# Shaping a nanobody against a Streptomyces DUF7739 domain

A tyrosine sits on a helix of the target, a DUF7739 domain-containing protein from Streptomyces, with a valine and an aspartate close by. The binder, a nanobody, meets this patch mainly through its CDR2 and CDR3 loops. All structures and binding outcomes here are computed, and none has been measured.

Target: MSSWSISHGTSEGGRLHCAYGSTAVLARHLAHVLSAADWRSIKWVFDRPRGAPFAVADTAASRIADVLYRACGHELMPEVWAVMAYDLAVTADRAAGSREPWTWT

Starting nanobody: QVQLQESGGGLVQAGGSLRLSCAASGSTFSDYNYGWYRQAPGKEREFVAAISSGGITIYADSVKGRFTISRDNAKNTVYLQMNSLKPEDTAVYYCAVGVFISSGGTYWGQGTQVTVSS

Numbering runs sequentially along each chain, with no antibody scheme. The tyrosine is the target's Y86, and its neighbours are V83 and D87. Each step mutates the baseline, meaning the best design so far.

## CDR3 beside the aspartate

Q: Should S to P at position 102 be avoided?

A: Yes, predicted binding drops sharply. The binder's S102 hydrogen-bonds to the target's D87 through both backbone and side chain, whereas the proline variant has no reliable placement. Proline lacks both a hydroxyl and a backbone NH, which probably leaves the aspartate without its partners. The baseline stays.

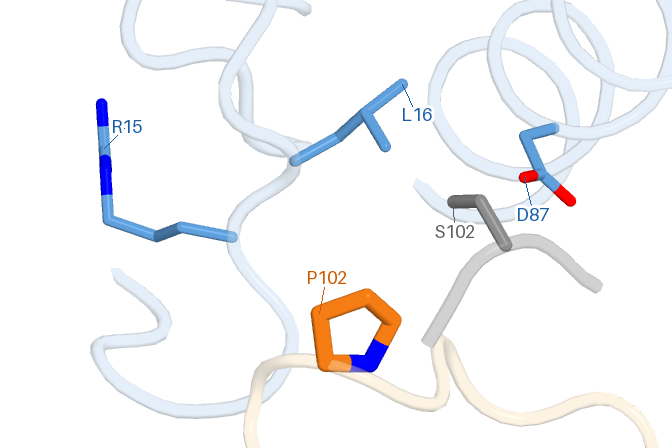
S to P at position 102, laid onto the earlier pose, with the old side chain gray, the new one orange and the target's R15, L16 and D87 blue. Only one of the repeated predictions is pictured each time, with dashes for its possible hydrogen bonds; the text counts only contacts that most of the models share.

## CDR2 and its surroundings

Q: How does S to L at position 53 affect recognition of the target?

A: Predicted recognition improves. The serine makes no lasting contact, while leucine rests against the target's R94. Arginine has a hydrocarbon stem beneath its charged tip, which may offer leucine a surface to cover. This variant becomes the baseline.

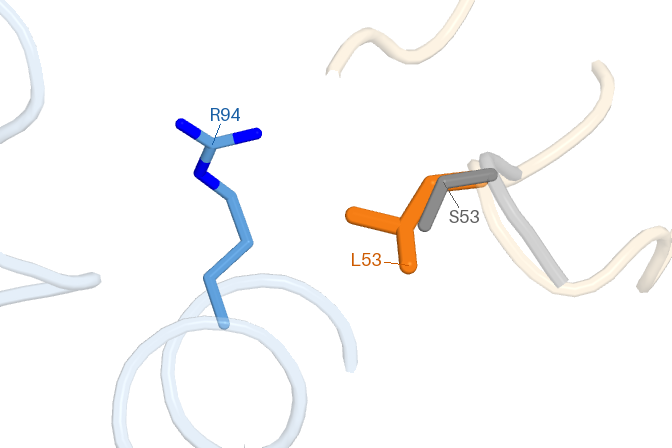
S to L at position 53 beside the target's R94, with the old binder laid onto the new pose.

Q: Does A to Y at position 50 improve, impair or maintain binding?

A: It likely impairs it severely. The alanine only grazes the target's Y86, and with tyrosine there the complex cannot be placed with confidence. The large ring may have no room so close to Y86. The alanine is kept.

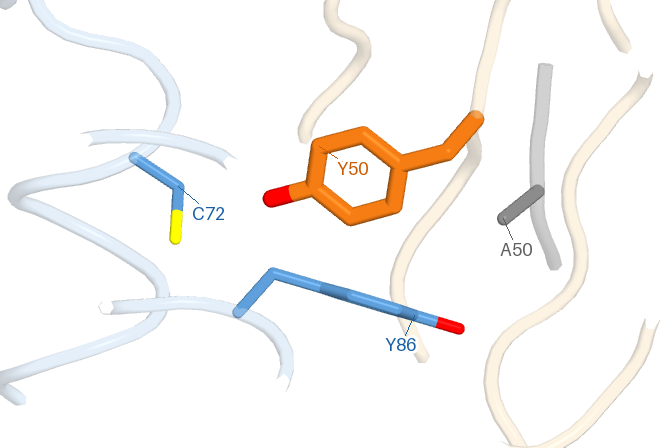
A to Y at position 50, with the target's C72 and Y86.

Q: Should I expect L to P at position 53 to boost binding?

A: No, expect a decline. Proline gives up the leucine's contact with the target's R94 and finds no stable replacement. The binder's N33 gains a hydrogen bond to the target's Y86, but apparently this does not compensate. Like serine, proline seems too short to reach the arginine, and leucine stays.

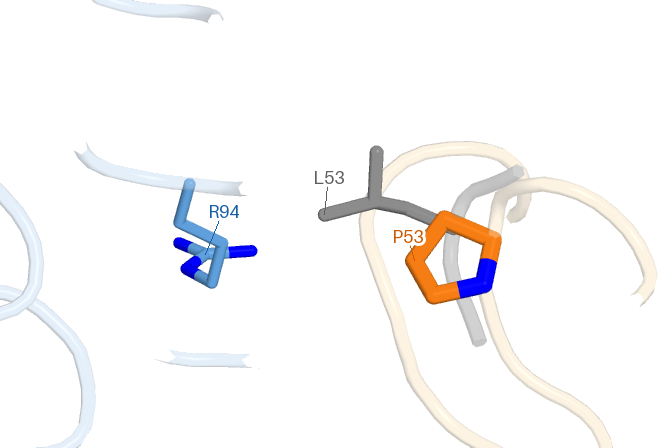
L to P at position 53, with the target's R94.

## Both loops and the helix face

Q: Would a variant with S to P at position 52, L to S at position 53 and F to N at position 100 bind better or worse than the baseline?

A: Far worse, by prediction. In the baseline, the binder's S52 makes a backbone hydrogen bond to the target's Y86, L53 leans on R94, and F100 lies against H8, L16, D87 and T91. The variant has no dependable pose. Stiffening CDR2 and removing hydrophobic side chains could each contribute, but this step cannot divide the blame. All three mutations are dropped.

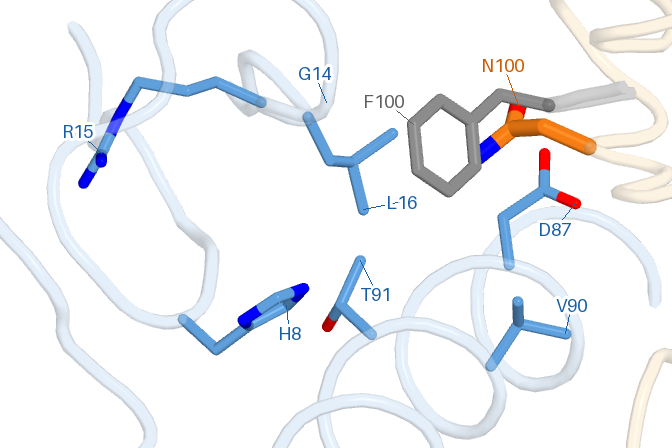
F to N at position 100, with the target's H8, G14, R15, L16, D87, V90 and T91.

Q: Is binding gained or reduced with I to H at position 101?

A: It is greatly reduced in the model. The isoleucine nestles against the target's V83 and Y86 while its backbone hydrogen-bonds to D87. Histidine keeps V83 and the backbone bond and adds a side-chain bond to D87, but leaves Y86.

The pose shifts too. The binder's I51 and S52 gain contacts with Y86, and its V99 with D87, while its F100 loses L16 and T91 and its S102 loses the backbone bond to D87. An added hydrogen bond seems a poor trade for the isoleucine's fit, so the baseline holds.

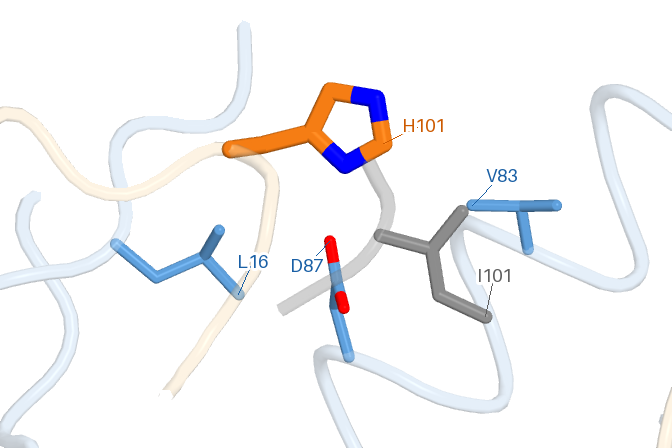
I to H at position 101 near the target's L16, V83 and D87, with the old binder laid onto the new pose.

Q: Is I to Y at position 51 a mutation to avoid?

A: Yes, computed binding falls steeply. The isoleucine only brushes the target's Y86, and the tyrosine variant finds no convincing pose. So faint a contact does not explain the loss. This position usually faces a nanobody's core, so a larger ring might disturb CDR2 from within. Isoleucine remains.

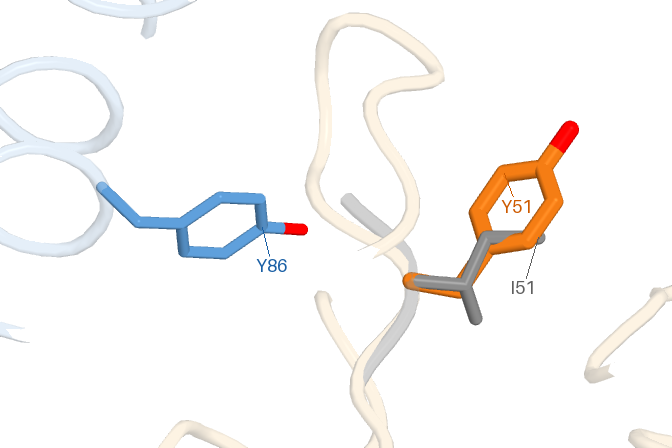
I to Y at position 51, laid onto the earlier pose, with the target's Y86.

Q: What does S to K at position 102 do to recognition?

A: Predicted recognition suffers badly. Lysine keeps the backbone hydrogen bond to the target's D87 but loses the one from the serine's side chain, and no salt bridge appears. Taken with the proline result, this suggests that D87 favors a short, well-placed donor over an opposite charge on a long arm. Serine stays.

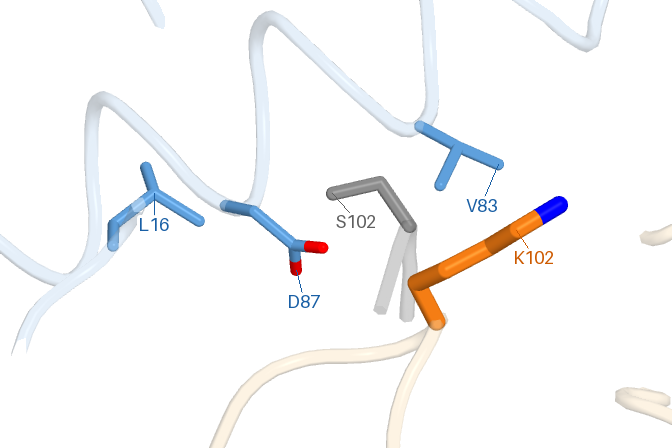
S to K at position 102, with the target's L16, V83 and D87.

Q: Will I to T at position 56 improve, impair or maintain binding?

A: It likely impairs it heavily. Both residues touch the target's Y69, but the backbone hydrogen bond to Y86 disappears with threonine. The binder's S52 picks up contact with Y69, without rescuing the result. The larger, nonpolar isoleucine may cover the ring better and hold the backbone in position. It is retained.

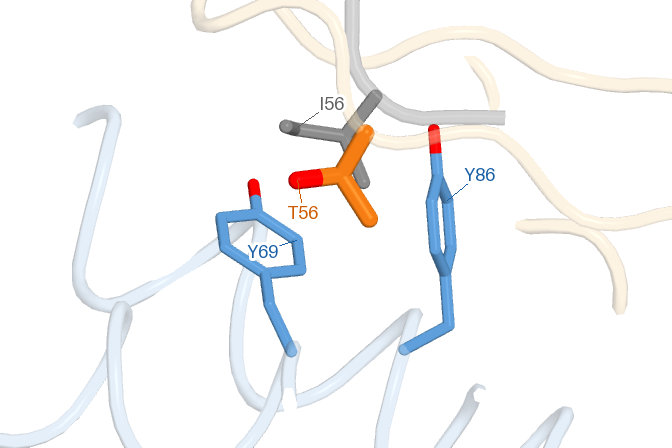
I to T at position 56, with the target's Y69 and Y86.

Q: Can I expect a boost from I to N at position 101?

A: No, expect a steep decline. Asparagine hydrogen-bonds to the target's D87, but gives up the isoleucine's packing on V83 and Y86 and its backbone bond to D87.

The binder moves. Its I51 gains a backbone bond to the target's Y86, its S52 meets Y69 and its I58 meets C72. Meanwhile I56 loses its backbone bond to Y86, I58 leaves A82 and F100 leaves L16. As with histidine, a polar side chain seems unable to hold the pose, and the baseline is unchanged.

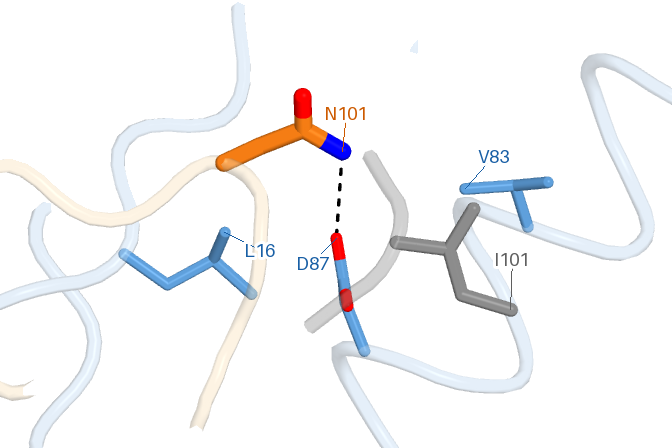
I to N at position 101 near the target's L16, V83 and D87, with the old binder laid onto the new pose.

Q: Would F to K at position 100 bind better or worse than the baseline?

A: Worse, the model says. Phenylalanine spreads across the target's H8, L16, D87 and T91, whereas lysine only skims G13, G14, R15, L16 and D87. A broad nonpolar ring probably fills this space better than a flexible charged chain. Phenylalanine stays.

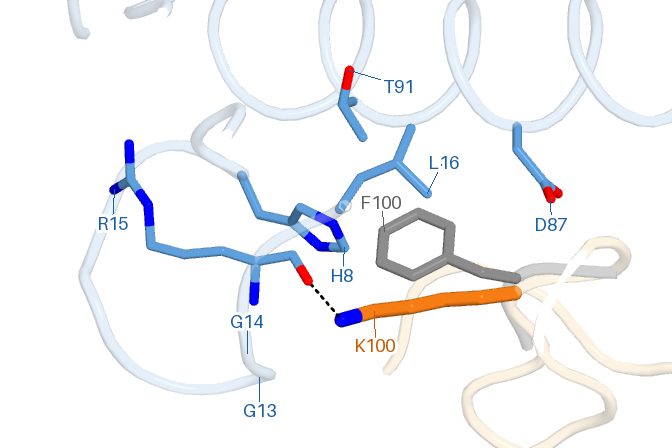
F to K at position 100, with the target's H8, G13, G14, R15, L16, D87 and T91.

Q: Does I to L at position 58 bring a gain or a reduction in binding?

A: A predicted gain. Both side chains sit against the target's A82, V83 and Y86, so the contacts alone do not explain it. Leucine branches farther from the backbone and may fit this hydrophobic patch more snugly. This variant is the new baseline.

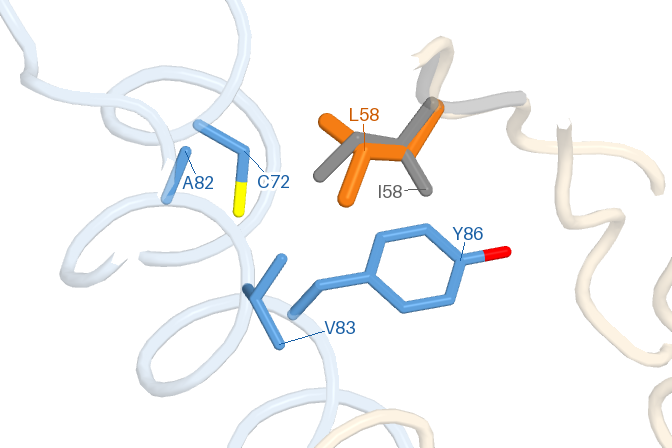
I to L at position 58, with the target's C72, A82, V83 and Y86.

Q: Should the combination of L to I at position 58, F to H at position 100 and I to V at position 101 be avoided?

A: Yes, modelled binding drops. Positions 58 and 101 keep their target partners. Histidine at 100 hydrogen-bonds to the backbone of the target's G14 and still touches L16, but loses the phenylalanine's packing on G14, R15, D87 and T91. That loss may matter, yet the variant also undoes the previous gain and shortens residue 101, so no single cause stands out. None of the mutations is kept.

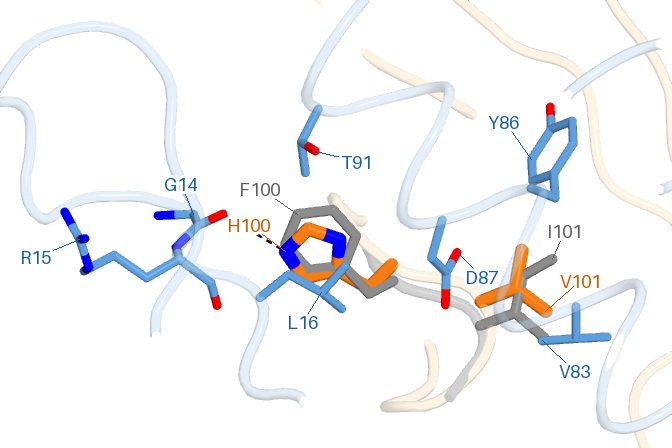
F to H at position 100 and I to V at position 101, with the target's G14, R15, L16, V83, Y86, D87 and T91.

Q: How is recognition affected by I to K at position 101?

A: It suffers greatly in the prediction. Lysine preserves the contacts with the target's V83, Y86 and D87, but the pose shifts. The binder's S52 and I56 lose their backbone bonds to Y86, and its L58 leaves A82. In exchange, the binder's D31 touches the target's G97 and forms a salt bridge with its R99, and S52 bonds to the target's D66.

Histidine, asparagine and lysine all displace the binder, which suggests that a compact hydrophobic residue here steadies the whole interface. Isoleucine stays.

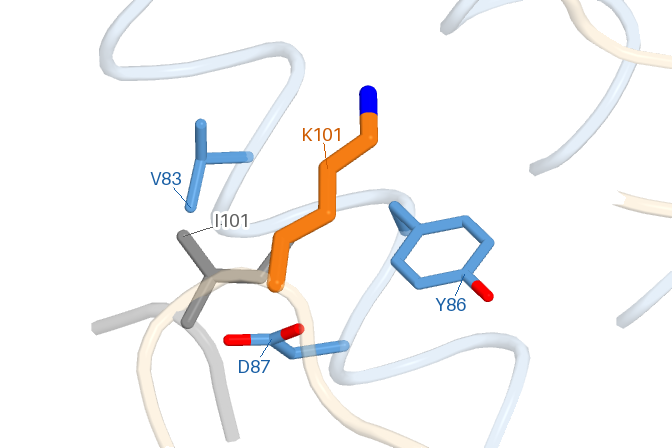
I to K at position 101, with the target's V83, Y86 and D87.

## Around the tyrosine and out to the rim

Q: Do S to N at position 52, G to R at position 54 and V to L at position 99 together improve, impair or maintain binding?

A: They likely improve it. The binder's S52 touches the target's Y69 and makes a backbone bond to Y86. Asparagine keeps that bond, packs against Y86 and hydrogen-bonds to both tyrosines through its side chain.

The binder's G54 and V99 have no persistent contacts. Arginine at 54 forms salt bridges with the target's D66 and D93, and leucine at 99 reaches its G14 and R94, while the binder's A50 loses contact with Y86. Each mutation plausibly helps, but none is tested alone. All three enter the baseline.

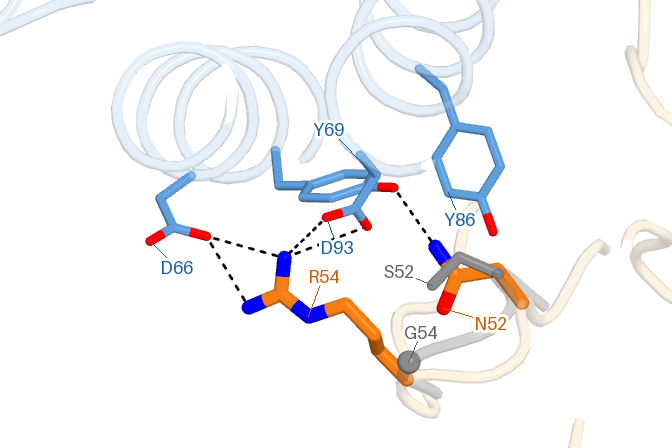
S to N at position 52 and G to R at position 54, with the target's D66, Y69, Y86 and D93.

Q: Should I expect A to L at position 50 to strengthen binding?

A: No, expect a large decline. Leucine presses on the target's Y86, which alanine hardly reaches, and the binder's L99 gains the target's H8. Added contacts do not account for a loss. Since tyrosine also fares badly here, the likeliest reading is that bulk crowds this spot. Alanine is kept.

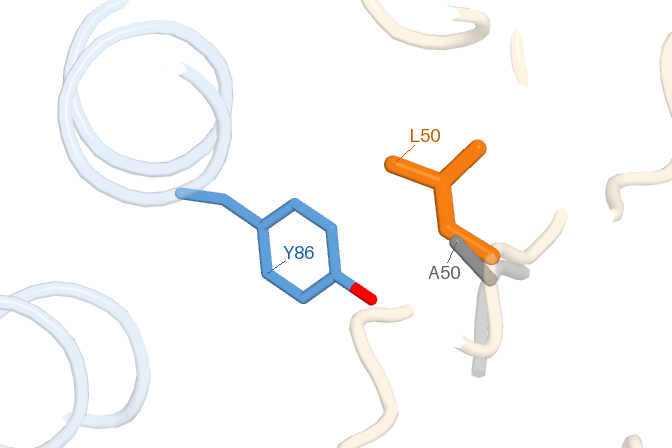
A to L at position 50, with the target's Y86.

Q: Would L to F at position 99 bind better or worse than the baseline?

A: Neither; the prediction is about the same. Both side chains lie against the target's G14 and R94, so this edge of the site seems to accept either hydrophobic shape. The baseline keeps leucine.

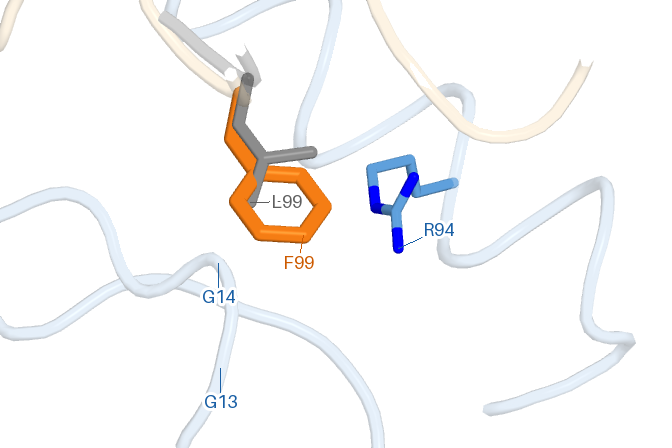
L to F at position 99, with the target's G13, G14 and R94.

## What the target wants

The best design carries S to N at position 52, S to L at 53, G to R at 54, I to L at 58 and V to L at 99. It is predicted to bind far better than the start, with a confidently modelled interface.

Final nanobody: QVQLQESGGGLVQAGGSLRLSCAASGSTFSDYNYGWYRQAPGKEREFVAAINLRGITLYADSVKGRFTISRDNAKNTVYLQMNSLKPEDTAVYYCAVGLFISSGGTYWGQGTQVTVSS

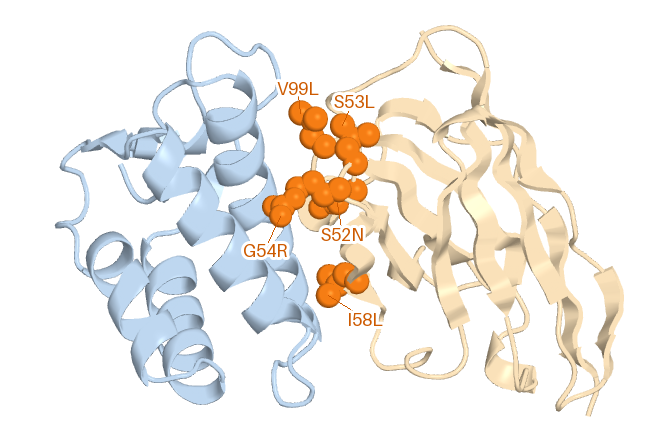
The final complex, with the target pale blue, the binder pale orange and the side chains that differ from the start as orange spheres.

The predictions favor hydrophobic cover for the helix face around the target's V83 and Y86, from the binder's L58 and I101, supported by framework F47. They also favor I56 against the target's Y69, and a broad nonpolar ring at binder position 100, beside the target's L16 and T91.

Polar groups do best where they meet a partner precisely. The binder's S102 and the backbone of I101 hold the target's D87, while N52 and the backbone of I56 hold Y86. At the rim, the binder's R54 pairs with the target's D66 and D93, though its benefit, like that of N52, is seen only in combination. Binder position 99 accepts leucine or phenylalanine. Leucine at 53 helps when introduced, although its contact with the target's R94 is not evident in the final model.

The predictions argue against added bulk at binder positions 50 and 51, proline at 53 or 102, threonine at 56 and polar replacements at 101. They also discourage lysine at 100, 101 or 102, even with the target's D87 so near.